Side-chain substitutions in a minibinder against an SGNH/GDSL hydrolase

The target, an SGNH/GDSL hydrolase family protein: MPSTLTEATDPWCLRPGEAADLLGGHPWHRFVVLGDSVAEGLCEPTPGYPDVQWADRIAAELRVVRPELAYLNLGRRGLRAHEVRATQLDDALAFAPDLALVVCGGNDAFRTGFDPDAVDAELTAMVTALRDAGADVITVGMFDVSYSPAVPDTLRAGLGERMRRLSRHTRAVAEHLGTLHVHLTEHPLVADPSLYSGDGRHGSARSDAVATAETLRVLAARAMPDPPLERPRRPDLPVPP

The starting binder, 76 residues long: MLNAEETKEGLKVVLRIVKDSGEDDVFELYSILAKESNKVSEKHGGIDEEEYEKAVDVFRAYIFDNDLEELNSYMS

The site on the target combines a hydrophobic patch, formed by helical residues Phe110, Leu155 and Leu159, with the positive charges of Arg111, Arg162 and Arg201. The binder meets it with an acidic loop carrying Asp24 and Asp25, the start of helix 2, and part of helix 3. Its Phe27 and Phe64 rest on the patch, while its Tyr30 and Arg60 lie along the target's Pro152-to-Leu155 stretch.

All structures and outcomes here come from computation, and no affinity has been measured. Each mutant is built on, and compared with, the best design so far, called the template.

The predicted verdict on D25E, I63F and F64W together is greatly reduced binding. In the template, Asp25 forms a salt bridge with the target's Arg201, Ile63 touches Thr112, and Phe64 covers Leu155, Gly158, Leu159 and Arg162. All three side chains grow, so crowding is plausible, but the mutant cannot be placed reliably and no single substitution can be blamed.

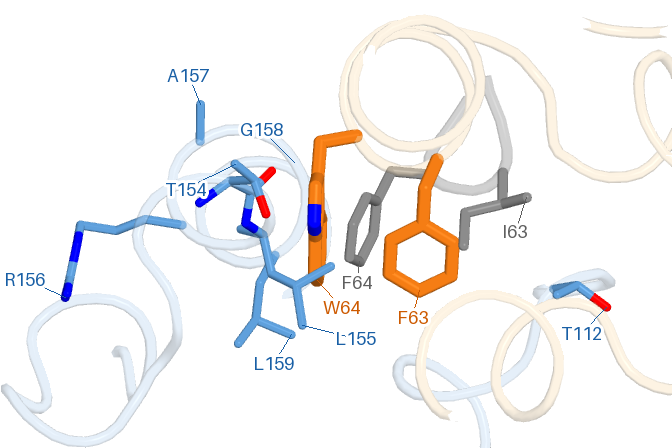
F64W and I63F, overlaid on the template's pose near Thr112, Leu155, Gly158 and Leu159, with old side chains gray, new ones orange and target residues blue. In every panel, a dashed line is a polar contact in that particular model; only those that persist from model to model count as bonds in the text.

The computed effect of D25V on binding is strongly detrimental. Valine removes the loop carboxylate that pairs with the target's Arg201, and no dependable binding mode emerges. Either that charge or aspartate's ability to shape the turn into helix 2 probably matters.

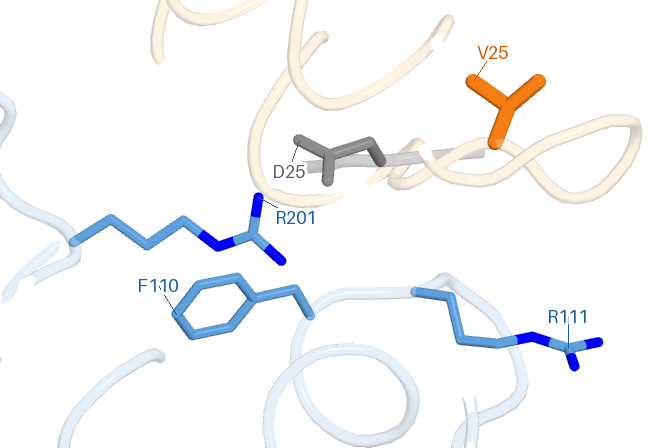
D25V beside the target's Phe110, Arg111 and Arg201.

In terms of binding the target, V26I presumably leaves the binder on par with the template. At the start of helix 2, isoleucine keeps valine's backbone hydrogen bond and side-chain contact with the target's Phe110, and also reaches Arg111 and Leu155. The extra methyl group fits without evident benefit, so Val26 stays.

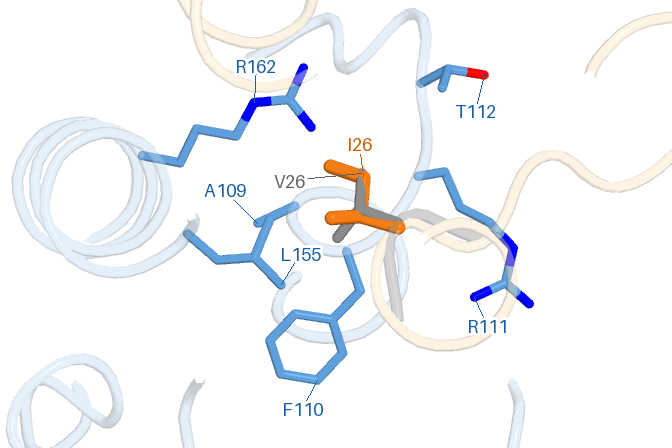
V26I with the target's Phe110, Arg111 and Leu155.

As for E28H, L29F and I63K, the binder is predicted to end up binding far worse. The template's Glu28 pairs with the target's Arg201, Leu29 grazes Thr112, and Ile63 lies against that same threonine. Removing an acid and adding a lysine may suit this arginine-rich site poorly, though the mutant has no trustworthy pose to separate charge from bulk.

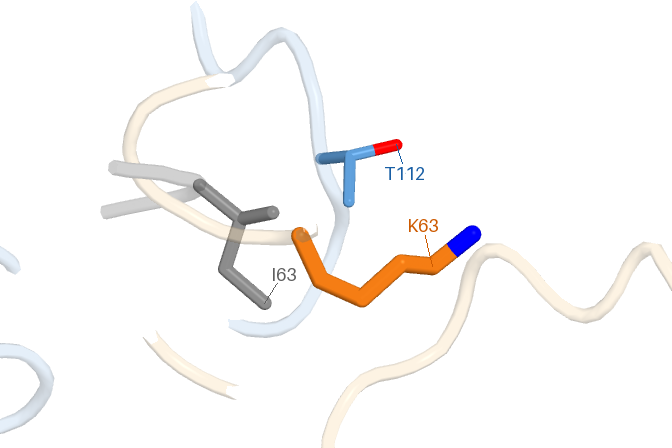
I63K next to the target's Thr112.

For Y30H, the predicted verdict is greatly improved binding. Tyr30, on helix 2, leans on the target's Pro152 and Leu155. Histidine keeps both contacts and adds a hydrogen bond to Thr154, suggesting that the smaller ring fits this spot better. Elsewhere, the binder's Val26 gains Thr112 and Phe64 slips off Leu159. This mutant becomes the template.

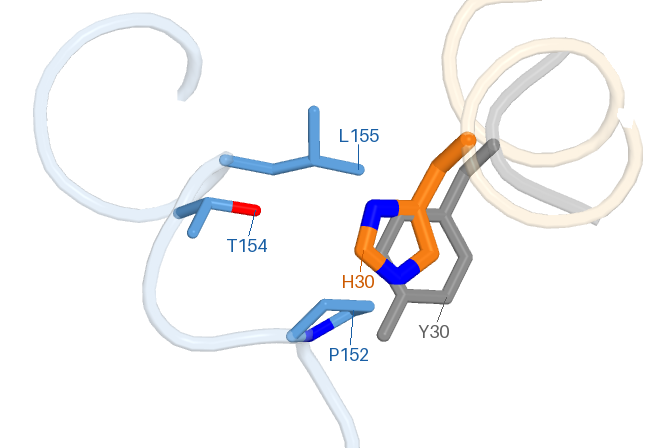
Y30H with the target's Pro152, Thr154 and Leu155.

The modelled effect of L29M, R60H and F64T on binding is strongly detrimental. Met29 meets the target's Thr112 more fully than leucine does, and His60 trades arginine's packing against Thr154 and Leu155 for a hydrogen bond to the Thr154 backbone. Thr64 only brushes Arg162, giving up phenylalanine's cover of Leu155 and Gly158. That lost hydrophobic surface is a likely cause, but F64T is not tested alone.

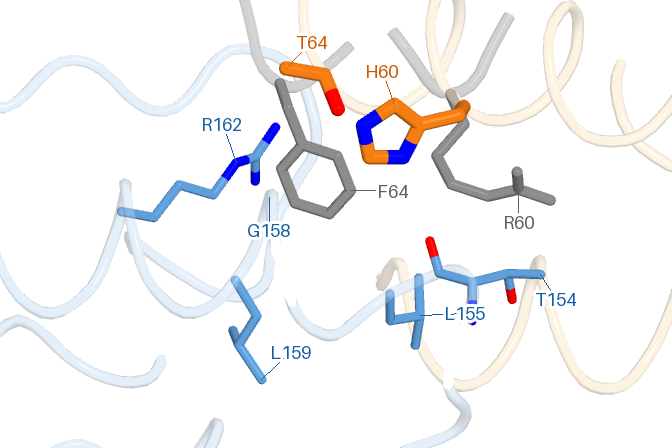
F64T and R60H near the target's Thr154, Leu155, Gly158 and Arg162.

Together, V26I, S31K and H44Y presumably make the binder superior to the template in binding the target. Ile26 keeps its hold on the target's Phe110 and touches Arg111 in place of Thr112. Positions 31 and 44, on helix 2, make no lasting target contact before or after. The binder's His30 and Phe59 now press on Thr154, and Phe64 regains Leu159, although some other contacts lapse. Since V26I alone was neutral on the earlier template, the gain may be indirect and cannot be assigned to one substitution. All three carry forward.

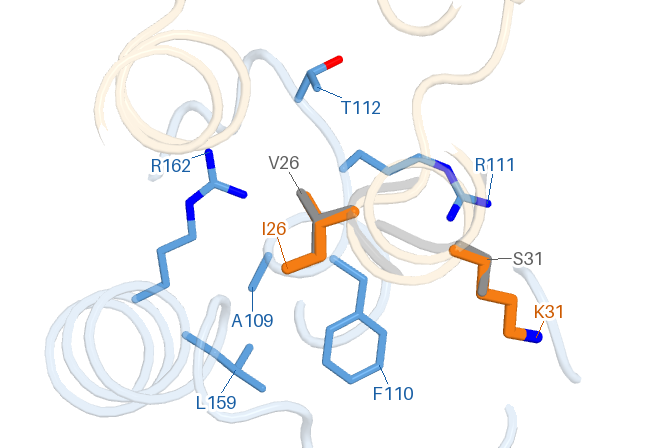
V26I and S31K, shown with the target's Phe110, Arg111 and Thr112.

With F27M, the binder ends up binding worse in the prediction. Phe27, on helix 2, spans the target's Phe110, Leu155, Leu159 and Arg201. Methionine keeps Phe110 and Arg201 but exchanges the leucines for Pro152 and Gly200. A broad, rigid ring seems to fill this hydrophobic patch better than a flexible chain.

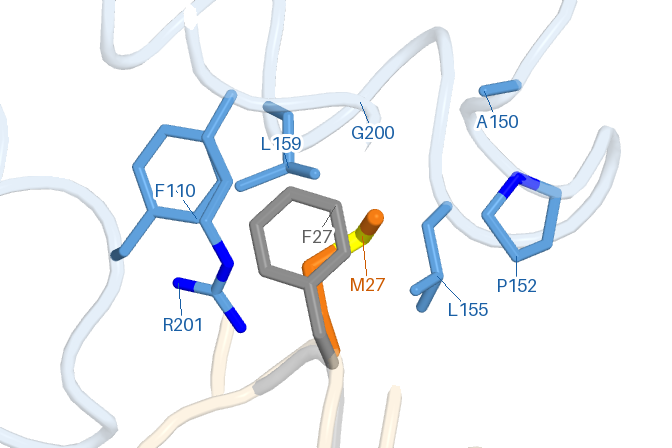
F27M among the target's Phe110, Pro152, Leu155, Leu159, Gly200 and Arg201.

The computed verdict on the reversion H30Y is sharply reduced binding. Tyrosine still touches the target's Pro152 and Leu155 but loses histidine's contact with Thr154, and the binder's Phe59 leaves Thr154 too. New hydrogen bonds from the binder's Asn66 evidently do not compensate. Tyrosine now trails histidine in both backgrounds, perhaps because it is too long to settle here.

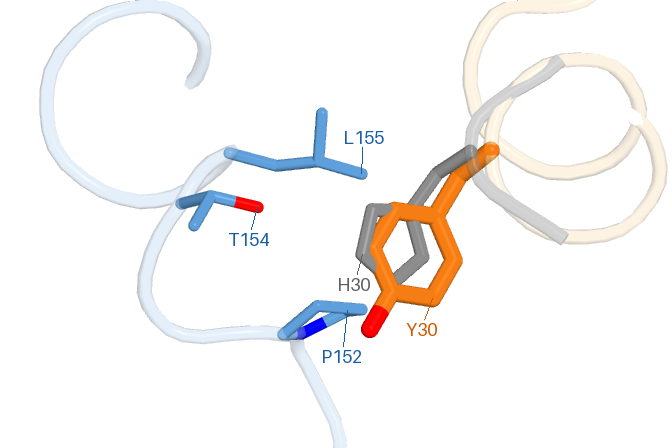
H30Y with the target's Pro152, Thr154 and Leu155.

The expected effect of D24L, I26W and I63V on binding is detrimental. Leu24 loses aspartate's salt bridge with the target's Arg111 and the backbone hydrogen bond to Thr112. Val63 gives up packing on Thr112, and its backbone bonds to that residue instead of Arg162. Trp26 reaches beyond isoleucine to Leu155, Gly158, Leu159 and Arg162, while the binder's Phe27 and Phe64 each lose part of that surface. Tryptophan may be competing with its neighbors, though the lost loop interactions could equally explain the decline.

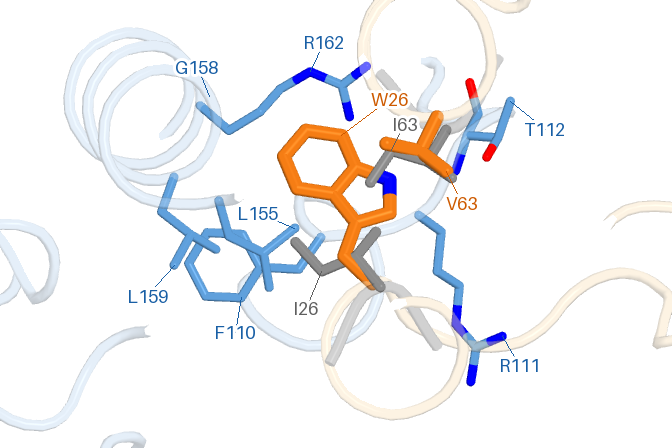
I26W and I63V near the target's Phe110, Thr112, Leu155, Leu159 and Arg162.

In predicted binding, E28L leaves the binder level with the template. Glu28, on helix 2, forms a salt bridge with the target's Arg201, which leucine hardly reaches. This charge pair appears dispensable, possibly because the binder's Asp25 can engage the same arginine. The template retains Glu28.

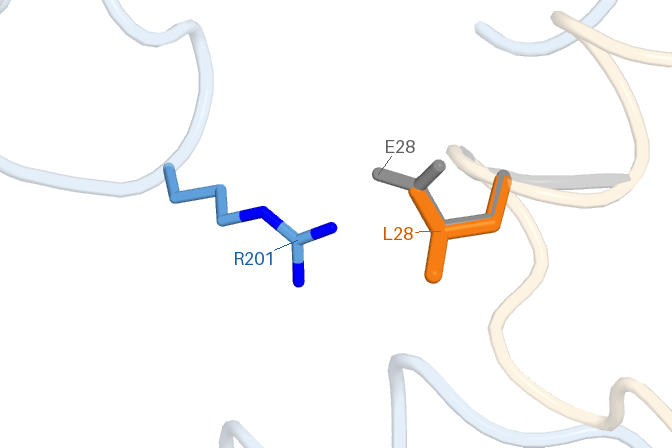
E28L beside the target's Arg201.

As for I63L, the modelled binder ends up binding about as well as before. Leucine keeps the backbone hydrogen bond from this helix 3 position to the target's Arg162 but loses isoleucine's contact with Thr112. Neighboring Phe64 loses its own backbone bond to Arg162. Neither lost interaction seems essential, and Ile63 stays.

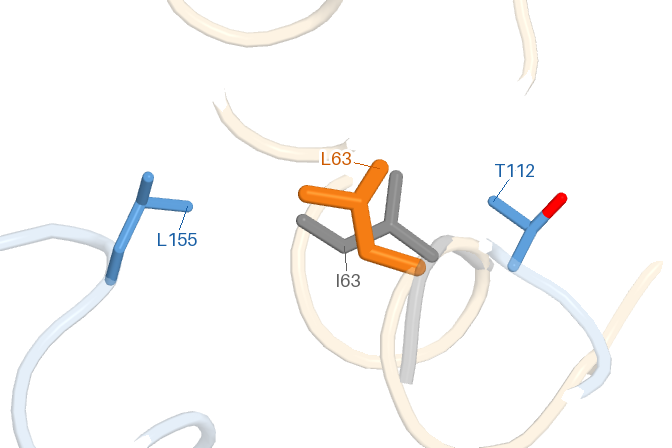
I63L with the target's Thr112 and Leu155.

The predicted verdict on D24W, I26W and E28W is greatly reduced binding. Large rings replace both Ile26, which sits on the target's Phe110, and the acids facing Arg111 and Arg201. No convincing complex forms, so added bulk and lost charge cannot be told apart.

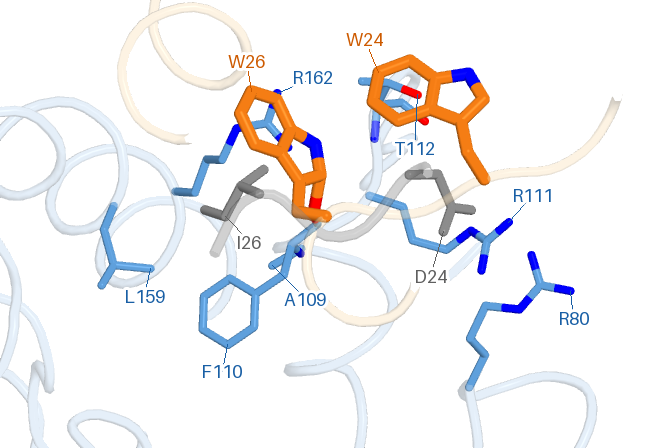
I26W and D24W near the target's Phe110, Arg111 and Thr112.

The effect of V56L on binding is computed to be detrimental. Val56, on helix 3, only skims the target's Thr154, and the larger leucine makes no stable target contact. The binder's His30 and Phe59 both lose Thr154, and Phe64 loses its backbone bond to Arg162. Leucine may shift how the binder's helices sit, an indirect cost.

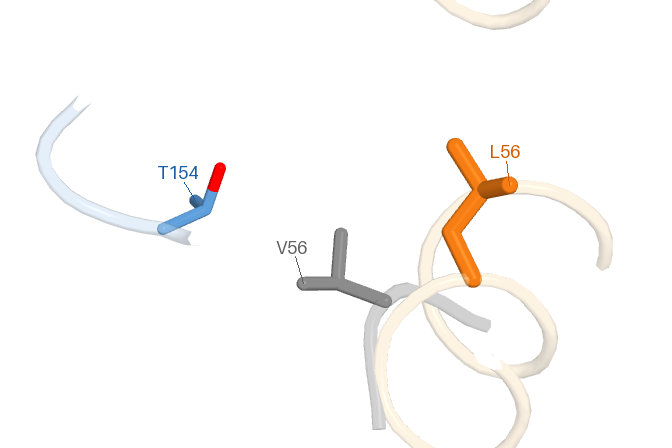
V56L near the target's Thr154.

In terms of binding the target, H30L presumably puts the binder on par with the template. Like histidine, leucine rests against the target's Pro152, Thr154 and Leu155, although the binder's Phe27 loses Leu159 and Phe59 loses Thr154. Because leucine's side chain cannot form hydrogen bonds, fit probably matters more here than polarity. His30 is kept.

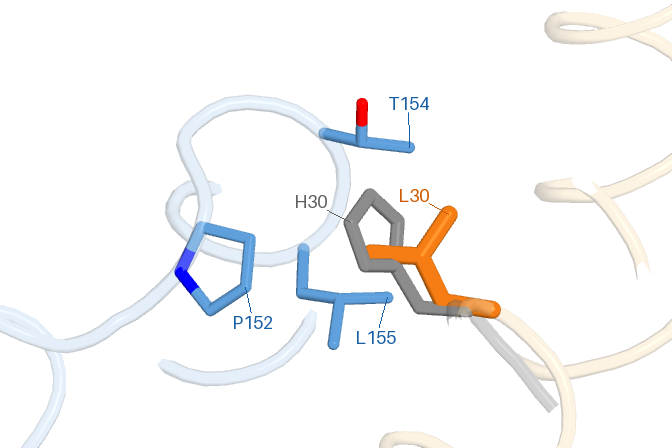
H30L with the target's Pro152, Thr154 and Leu155.

The best design carries V26I, Y30H, S31K and H44Y. It has a confidently modelled interface and is predicted to bind far better than the starting binder.

Its sequence: MLNAEETKEGLKVVLRIVKDSGEDDIFELHKILAKESNKVSEKYGGIDEEEYEKAVDVFRAYIFDNDLEELNSYMS

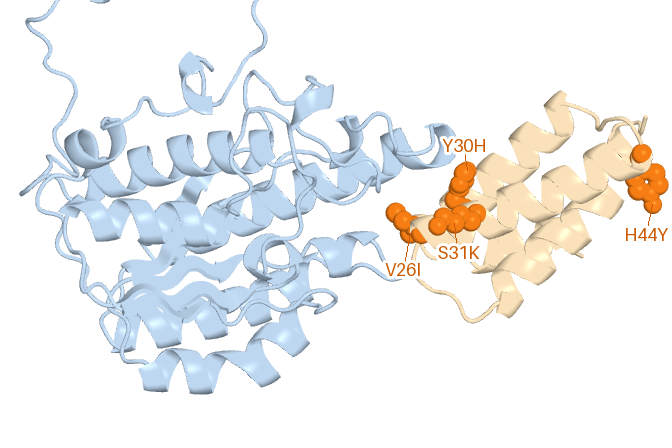
The whole final complex, with the target pale blue, the binder pale orange and side chains that differ from the start as orange spheres.

The predictions favor a binder with an acidic loop facing the target's arginines and hydrophobic cover over Phe110, Leu155 and Leu159. The clearest preferences are Asp25, which pairs with both Arg111 and Arg201 in the final model, an aromatic ring at position 27, and a medium-sized histidine or leucine at position 30 that reaches Thr154. Asp24 and Phe64 also look worth keeping, though they are only ever changed alongside other residues. Position 26 accepts valine or isoleucine against Phe110, and positions 28 and 63 tolerate leucine. Lys31 and Tyr44 accompany a predicted gain without a clear role.

The predictions argue against valine at 25, methionine at 27, tyrosine at 30 and leucine at 56. Every mutant that introduces tryptophan also fares worse, though always with other substitutions present. On this target, a close fit appears to count for more than a larger side chain.